The target was a bacterial host attachment protein.

Target sequence: MKTKTGLWIDHRKASILTINEKGEEMKEIVSDVEKQPRRSGDSPLKGSYESSQVPADNSRQRYFTRELNIYYDEVIACIRDAESILIFGPGEAKDELKKRLEGHHLGGRIVGIETVDKMTDGQIAAKIRQDFAE

Starting antibody Fv, numbered sequentially along each chain: VH: EVQLQQSGAELVKPGASVKLSCTASGFTFRYSFVHWVKQRPEQGLEWIGRIIFARGVAKYDPKFQGKATITADTSSNSAYLQLSSLTSEDTAVYYCSRRVRQDALDYWGQGTLVTVSA VL: DIQMTQSPSSLSASLGGKVTITCKASQDILNFLAWYQHKPGKGPRLLIHYATKLQPGIPSRFSGSGSGRDYSFSISNLEPEDIATYYCLQGAKPPTFGGGTKLEIK

Predicted structure:
Amino acid sequence: MKTKTGLWIDHRKASILTINEKGEEMKEIVSDVEKQPRRSGDSPLKGSYESSQVPADNSRQRYFTRELNIYYDEVIACIRDAESILIFGPGEAKDELKKRLEGHHLGGRIVGIETVDKMTDGQIAAKIRQDFAE
Amino acid sequence: EVQLQQSGAELVKPGASVKLSCTASGFTFRYSFVHWVKQRPEQGLEWIGRIIFARGVAKYDPKFQGKATITADTSSNSAYLQLSSLTSEDTAVYYCSRRVRQDALDYWGQGTLVTVSA
Amino acid sequence: DIQMTQSPSSLSASLGGKVTITCKASQDILNFLAWYQHKPGKGPRLLIHYATKLQPGIPSRFSGSGSGRDYSFSISNLEPEDIATYYCLQGAKPPTFGGGTKLEIK
Repeated sequence: MKTKTGLWIDHRKASILTINEKGEEMKEIVSDVEKQPRRSGDSPLKGSYESSQVPADNSRQRYFTRELNIYYDEVIACIRDAESILIFGPGEAKDELKKRLEGHHLGGRIVGIETVDKMTDGQIAAKIRQDFAE
Repeated sequence: EVQLQQSGAELVKPGASVKLSCTASGFTFRYSFVHWVKQRPEQGLEWIGRIIFARGVAKYDPKFQGKATITADTSSNSAYLQLSSLTSEDTAVYYCSRRVRQDALDYWGQGTLVTVSA
Repeated sequence: DIQMTQSPSSLSASLGGKVTITCKASQDILNFLAWYQHKPGKGPRLLIHYATKLQPGIPSRFSGSGSGRDYSFSISNLEPEDIATYYCLQGAKPPTFGGGTKLEIK
């Protein structure tokens, strides 16, 4: 049985459709990268002592890189058994995922990389079904 | 700069076969779906089929099954369209195109004229 | 397969004017719709993808709209270089083109 997987991906989420002999399954993986570590608490009206402490640029970059890599590794765990992988998305995430798949020796599974805008899950599923249709 | 380079015009006899080429330069077809499109003189555009370049898996419009064969060669970064059992109905310009945007053929070759004449 | 009905088959319009071309799909194509300009001796030129998204380098006087089964393409402030044949293409299923619209400028 040949498993085929397509996914829409940006830095916030990945929407993944897997197609095999048993049918289709749609999954979503959500990134924590845009949930900055901020002091939660009182609203701005509750006081200045709550002030947002934005980490230094290097610390924020290391945090975002680490969170993105965790996210990409979760995506890879979901798709690693696919014989053919189609990656599409509006920004840099698709190329970053490609690079990470290559680091896992899975780059040979990639059959397409495409730039697309934001899509609904219905549009994502329809595209993947059409692109893998024989 | 030419990104998709198609082979030159062909003058062929009815009943023969012809193989047209489409070569990418400056980028790789490896991550692309490559499409072939036909335009008869004074007529519109017709989709023939496409190939998943990395896998060599083609899909055709039913009207072209048995007429057209699409193949890919990763070593030359090229896709091919073979047309068999040529008739005057096959006289047309044939375009290759690639898709790397959703549902849009965003790069096109210059076209190859095939003329089928006794 | 999805049938694309493009209207009109030909248009004649004045410089500086506006024209509108429509494509109707036989079923919902989920905005997987592109518009092309085609001139003799050249490959087709992609103008609009995803029904409404203007390609980089294409003048803003070109526009697309619609959803579901019903899509429109407009050219405002017509210029002589707009003389061409225009096509829609759906990509929701195996691609199919509309029949084309020849635009002439009188």

All structures and binding outcomes described here were computed, not measured.

## Mutant 1: heavy I52R

Heavy I52, in CDR-H2, packed against the target's V111. Replacing it with arginine was predicted to weaken binding sharply.

The arginine still touched V111 and added a hydrogen bond to the backbone of D131. However, heavy R50 lost its own bond to that backbone, and light Y50 lost contact with Q123. The new charge may have competed with R50, at a spot better suited to a hydrophobic side chain.

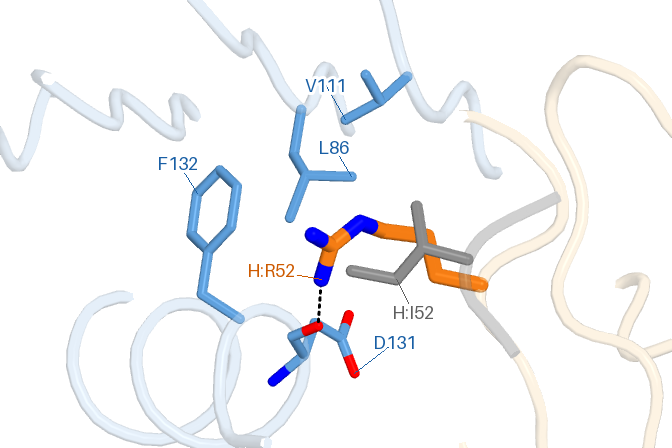
Heavy I52R beside target L86, V111, D131 and F132, with the old side chain in gray, the new one in orange and target residues in blue. In every panel, a dashed line is a polar contact in that particular model; the text follows the consensus of the predictions, so the two can differ.

## Mutant 2: heavy Y31I+I52F, light G91P

Heavy Y31, in CDR-H1, lay against the target's K98, I110, G112 and I113 and made a backbone-to-backbone hydrogen bond with I113. Heavy I52 rested on V111, while light G91, in CDR-L3, only grazed Q130. The mutant was a far poorer predicted binder.

It had no reliable modelled position on the target. Losing the tyrosine's broad contact was a plausible cause, but the three substitutions could not be separated.

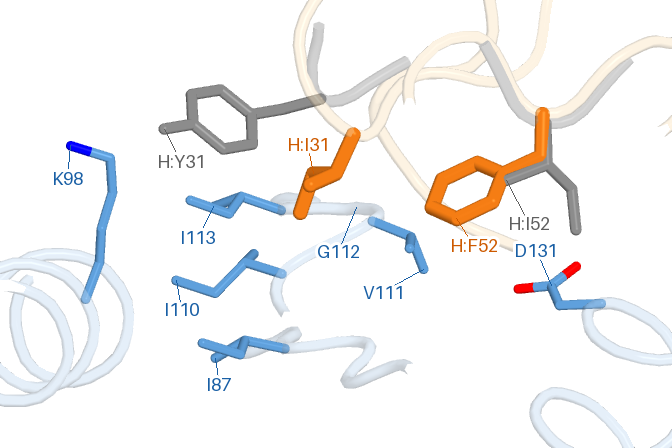
Heavy Y31I+I52F overlaid on the working design's pose, near target K98, I110, V111, G112 and I113.

## Mutant 3: heavy Y31P

Here heavy Y31 alone was changed, exchanging the ring that covered target K98 through I113 for a proline. This was predicted to destabilize the complex severely.

Again, no trustworthy pose emerged. Proline offers much less surface than tyrosine, restricts the backbone and has no amide hydrogen, so it may have disturbed both the packing and the pairing with I113.

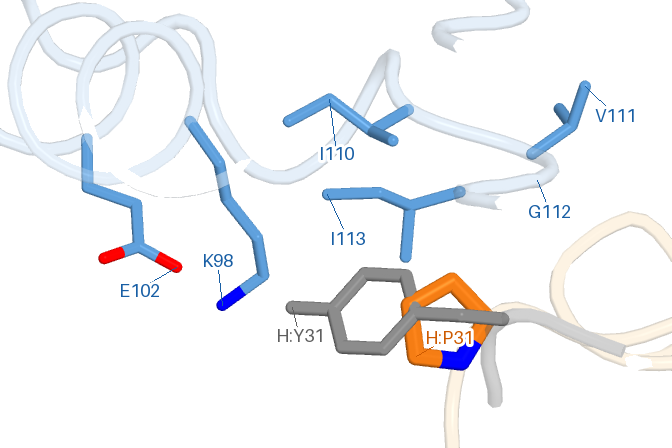
Heavy Y31P with target K98, E102 and I110 through I113.

## Mutant 4: heavy A54V+V100L, light N31H

Heavy A54 touched the target's V111, heavy V100 in CDR-H3 bonded to T115 through the backbone, and light N31 in CDR-L1 brushed Q123. Together, the substitutions were expected to leave affinity about the same, and the starting sequence remained the working design.

Each new residue repeated its predecessor's contact. The extra bulk apparently found nothing more to grip, and a backbone bond can survive a change of side chain.

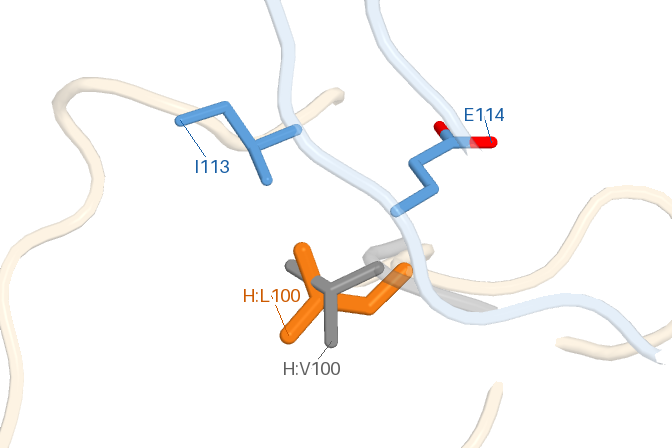
Heavy V100L near target I113 and E114.

## Mutant 5: heavy Q102D

Heavy Q102, in CDR-H3, leaned on the target's V116. With aspartate in its place, the antibody was a better predicted binder, and this became the working design.

D102 made a backbone-to-backbone hydrogen bond with T115 and also bonded to the backbone of D117. Next door, heavy D103 gained packing and a salt bridge with K127, although it also came near the like-charged E114. The short side chain, a good acceptor for backbone amides, probably helped seat the loop along the target's strand.

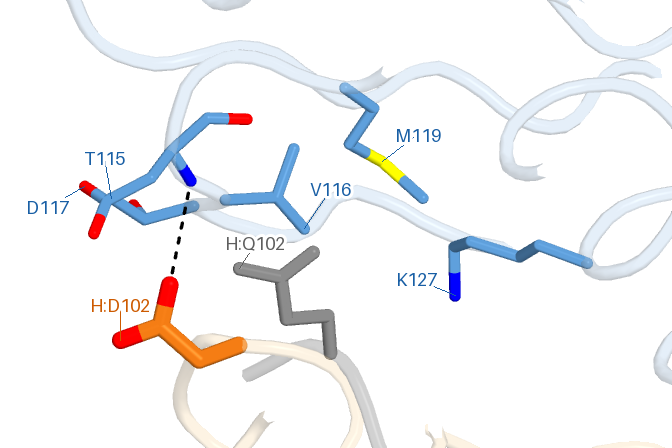
Heavy Q102D among target T115, V116, D117, M119 and K127.

## Mutant 6: heavy R99N

Heavy R99, in CDR-H3, formed salt bridges with the target's E114 and D131 while sitting close to the positive K127. Asparagine here was expected to reduce affinity greatly.

The antibody could no longer be placed with confidence. A short, neutral side chain presumably could not link the acidic residues, one on a strand and the other on a helix.

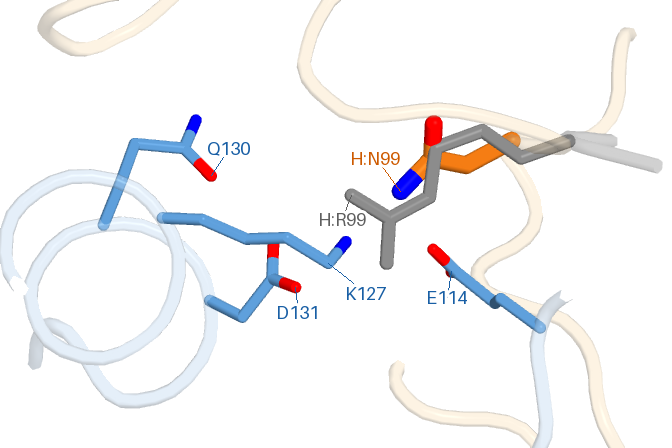
Heavy R99N overlaid on the working design's pose, with target E114, K127, Q130 and D131.

## Mutant 7: heavy Y31W

This substitution put a larger aromatic ring where heavy Y31 met target K98, I110, G112 and I113. The change was predicted to weaken binding substantially.

Tryptophan kept those contacts, including the backbone bond, but others disappeared. Heavy R30 lost a hydrogen bond to the G108 backbone, heavy D102 lost its pairing with T115, and heavy D103 stopped packing on K127. Fitting the larger ring may have shifted the antibody enough to loosen neighboring loops.

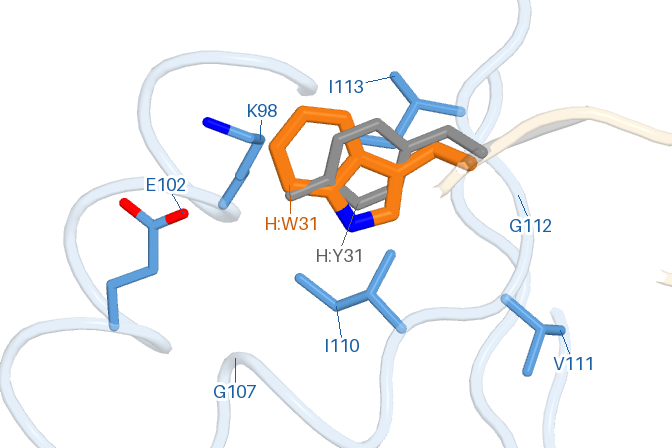
Heavy Y31W with target K98, E102, G107 and I110 through I113.

## Mutant 8: heavy V100G

In the working design, heavy V100 made only glancing contact with the target's T115. Removing its side chain was predicted to stabilize the complex, so the substitution was carried forward with Q102D.

Glycine hardly touched T115 either. Elsewhere, heavy R55 gained a salt bridge with E134 and packed against the like-charged K4, while giving up a bond to the E83 backbone. Heavy R30's bond to G108 and heavy D103's packing on K127 were also lost. These mixed changes did not clearly explain the gain, though glycine may have let CDR-H3 adopt a less strained shape.

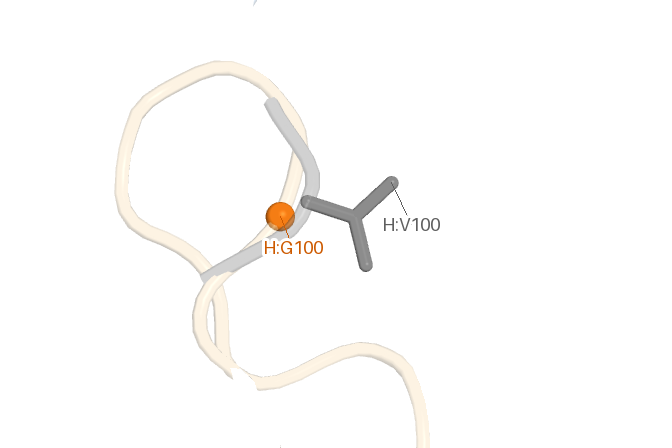
Heavy V100G, with no target residue near enough to be drawn.

## Mutant 9: heavy Y31R

Arginine was next to replace heavy Y31 on the surface formed by target K98, I110, G112 and I113. The result was a much poorer predicted binder.

Its placement on the target was uncertain. A positive charge near K98 may have been unwelcome, but the uncharged replacements had also fared badly, suggesting that the site depended on tyrosine's size and shape.

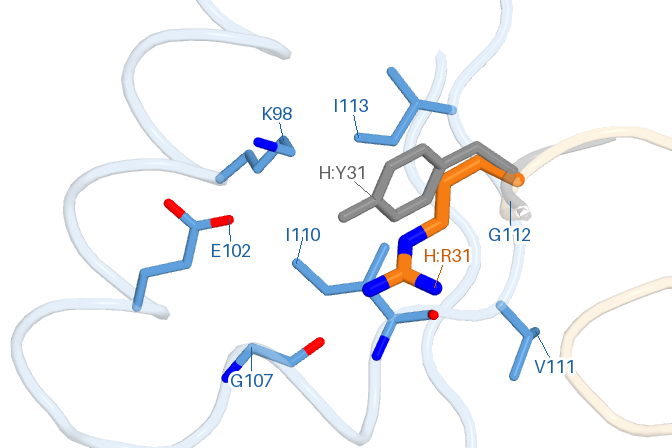
Heavy Y31R overlaid on the working design's pose, near target K98, E102, G107 and I110 through I113.

## Mutant 10: heavy R99V

Heavy R99, the link between target E114 and D131, was changed to valine. A large drop in affinity was expected for this mutant.

Modelling gave no dependable binding pose. Valine has neither charge nor reach, and probably left those carboxylates without a partner.

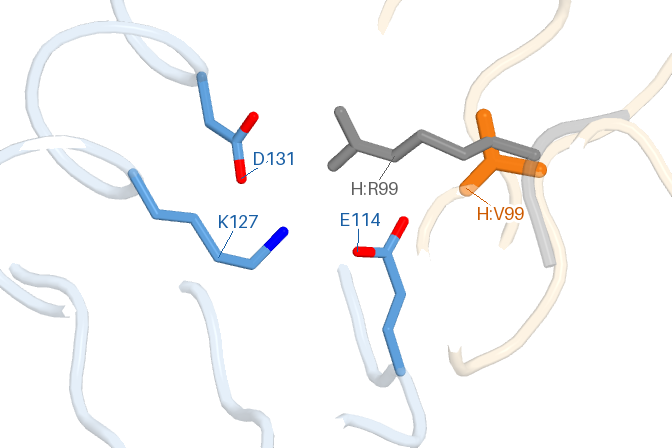
Heavy R99V overlaid on the working design's pose, with target E114, K127 and D131.

## Mutant 11: heavy V57I

Heavy V57, in CDR-H2, rested against E134, the target's last residue. Isoleucine was predicted to bind about as well, and the working design stayed as it was.

I57 made the same contact. Heavy R55 traded K4 and E134 for the E83 backbone, while heavy R30 bonded to G108 and light K93 to Q130. These shifts seemed to cancel out, and the extra carbon brought no evident benefit.

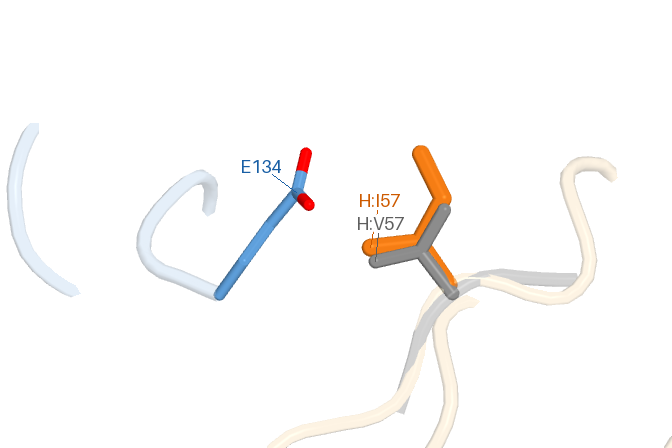
Heavy V57I next to target E134.

## Mutant 12: heavy R55T+D102M, light P94Y

Heavy R55, in CDR-H2, packed on the target's K4, S84 and V111, with a hydrogen bond to S84 and a salt bridge to E134. Heavy D102 bonded to the backbones of T115 and D117, and light P94 in CDR-L3 touched Q130. The combination was predicted to leave the complex about as stable as before and was not kept.

T55 retained only V111, and Y94 scarcely reached Q130. M102 exchanged hydrogen bonds for packing on V116, D117 and M119. Heavy R101 took over a salt bridge to D117 from light K53, and light L30 and F32 engaged Q123. The new contacts, perhaps with relief of the repulsion between R55 and K4, may have offset the losses.

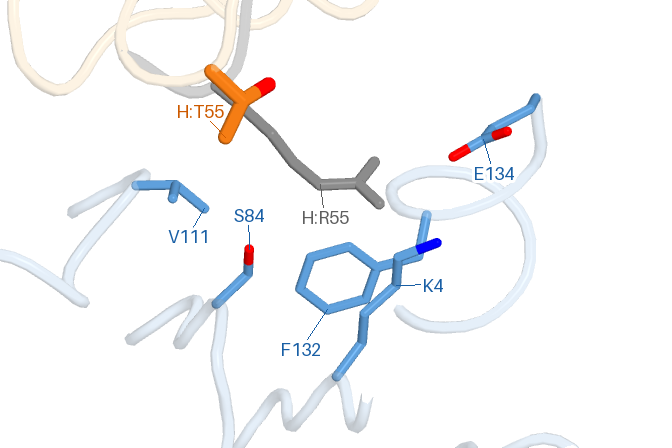
Heavy R55T with target K4, S84, V111, F132 and E134.

## Mutant 13: heavy S32Y+A58E, light Y50R

Heavy S32 just reached the target's V111, heavy A58 just reached E134, and light Y50 in CDR-L2 had no consistent contact at this stage. Affinity was expected to be essentially unchanged, so the working design stood.

Y32 remained marginal and E58 made no lasting contact, but light R50 bonded to the K118 backbone and packed on M119. Heavy R55 again left K4 and E134 for E83, while heavy D103 packed on K127 and light L30 bonded to Q123. Added contacts at this edge of the interface seemed to count for little, or were offset by other changes.

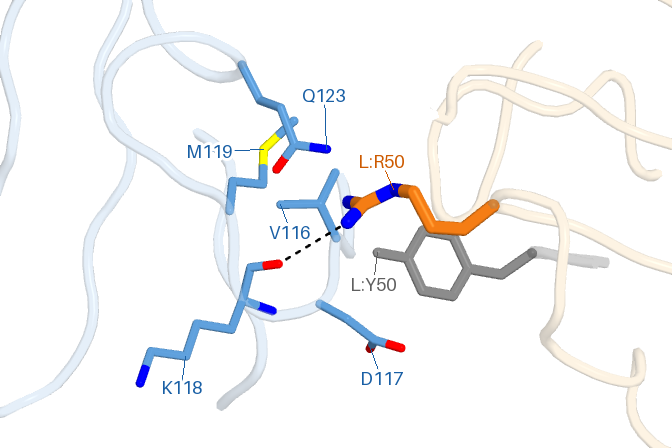
Light Y50R near target V116, D117, K118, M119 and Q123.

## Mutant 14: heavy R99T

Threonine, small and polar, replaced the heavy R99 that paired with target E114 and D131. It was predicted to destabilize the complex markedly.

No convincing pose was found. As with asparagine, the ability to hydrogen bond apparently could not make up for arginine's length and charge.

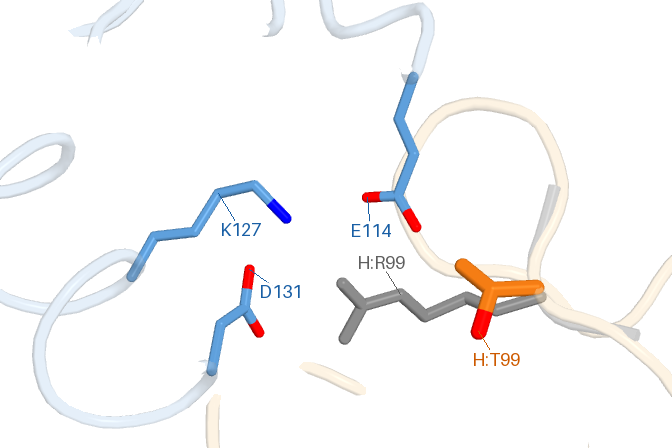
Heavy R99T overlaid on the working design's pose, with target E114, K127 and D131.

## Mutant 15: heavy T28S+R99E+G100S

Heavy T28, in CDR-H1, had no stable contact with the target. Heavy R99 held E114 and D131, and heavy G100 skimmed T115. This trio made a far poorer predicted binder.

The binding mode could not be resolved with confidence. A negative charge between acidic residues was the likeliest cause, given the earlier results at position 99, although the serines may have contributed.

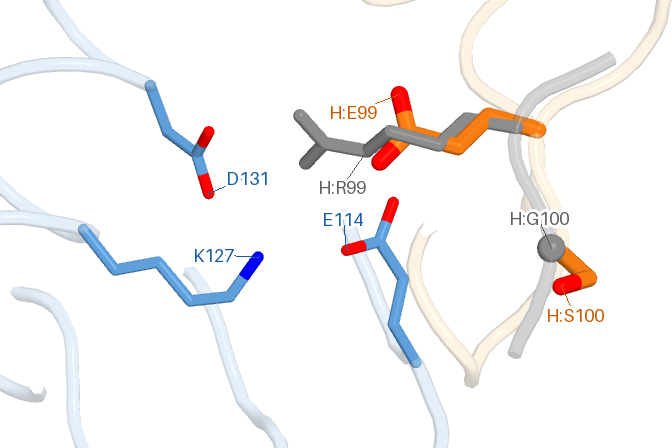
Heavy R99E+G100S overlaid on the working design's pose, with target E114, K127 and D131.

## Mutant 16: heavy D103T

Heavy D103, in CDR-H3, formed a salt bridge with the target's K127 but lay near the negative E114 and D131. Threonine was predicted neither to strengthen nor to weaken binding appreciably, and was not adopted.

T103 made little contact with K127. Heavy R101 gained a salt bridge to D117, while heavy R55 stopped packing on K4 and light P94 on Q130. Removing the charge probably sacrificed about as much attraction as it relieved repulsion.

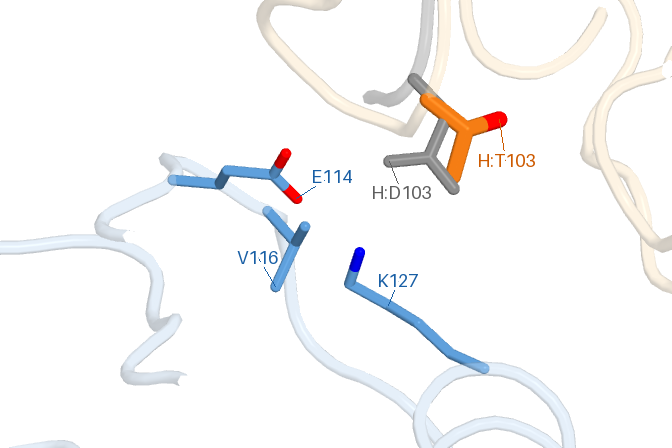
Heavy D103T beside target E114, V116 and K127.

## Mutant 17: heavy R55A+V57I+D103S

Heavy R55 contacted the target's S84, V111, E134 and like-charged K4, and heavy V57 packed on E134. Heavy D103 paired with K127, close to E114 and D131. The three substitutions were expected to enhance affinity, and all were kept.

A55 touched only V111, and I57 stayed on E134. S103 hydrogen bonded to E114 and K127, and also reached E114 through its backbone. Heavy I52 gained packing on F132, and heavy D102 a backbone bond to E114. The set may have helped by removing charge conflicts while adding bonds that threonine had not made at 103. V57I alone had been neutral, but no single substitution could be credited.

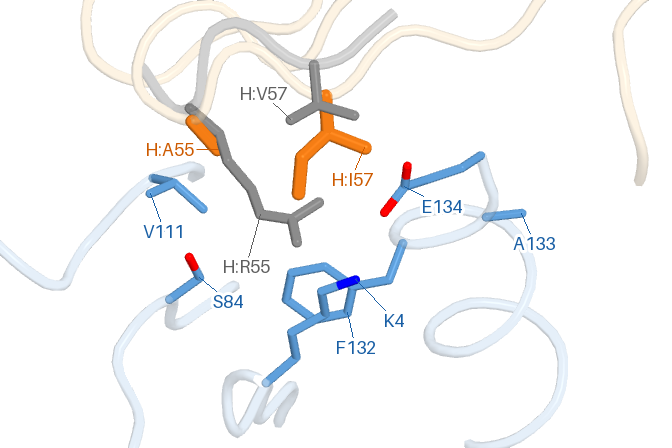
Heavy R55A+V57I with target K4, S84, V111, F132, A133 and E134.

## What the target wants

The best design carried heavy R55A+V57I+V100G+Q102D+D103S and an unchanged light chain. It was a far better predicted binder than the starting antibody, with a confidently modelled interface.

Final sequence: VH: EVQLQQSGAELVKPGASVKLSCTASGFTFRYSFVHWVKQRPEQGLEWIGRIIFAAGIAKYDPKFQGKATITADTSSNSAYLQLSSLTSEDTAVYYCSRRGRDSALDYWGQGTLVTVSA VL: DIQMTQSPSSLSASLGGKVTITCKASQDILNFLAWYQHKPGKGPRLLIHYATKLQPGIPSRFSGSGSGRDYSFSISNLEPEDIATYYCLQGAKPPTFGGGTKLEIK

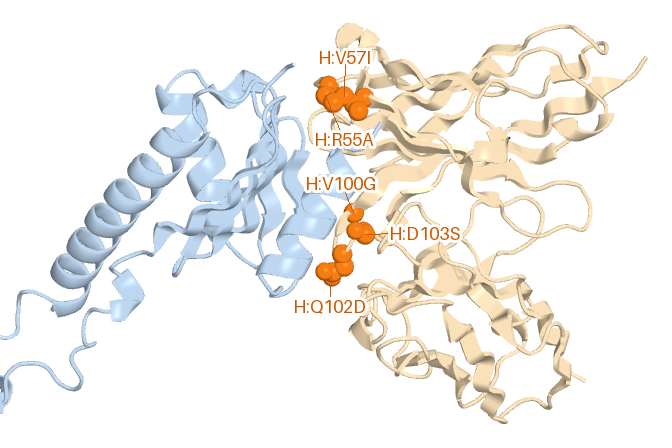
The final complex, with the target in pale blue, the antibody in pale orange and side chains that differ from the start as orange spheres.

The predictions favored two heavy-chain anchors: tyrosine at 31, lying across target K98, I110, G112 and I113, and arginine at 99, linking E114 and D131. They also favored keeping isoleucine at heavy 52, against V111 and F132, next to heavy R50's bonds to the target backbone around D131.

In the rest of CDR-H3, they favored small residues: glycine at 100, aspartate at 102 to bond with the backbone at T115 and D117, and, as part of a combination, serine at 103 between E114 and K127. That combination also placed alanine at heavy 55, on V111. Heavy 57 accepted valine or isoleucine, and light-chain positions 31, 50 and 94 tolerated change within combinations, with no net predicted gain.

The predictions argued against arginine at heavy 52, against a smaller, larger or charged replacement for heavy Y31, and against removing or reversing the positive charge at heavy 99.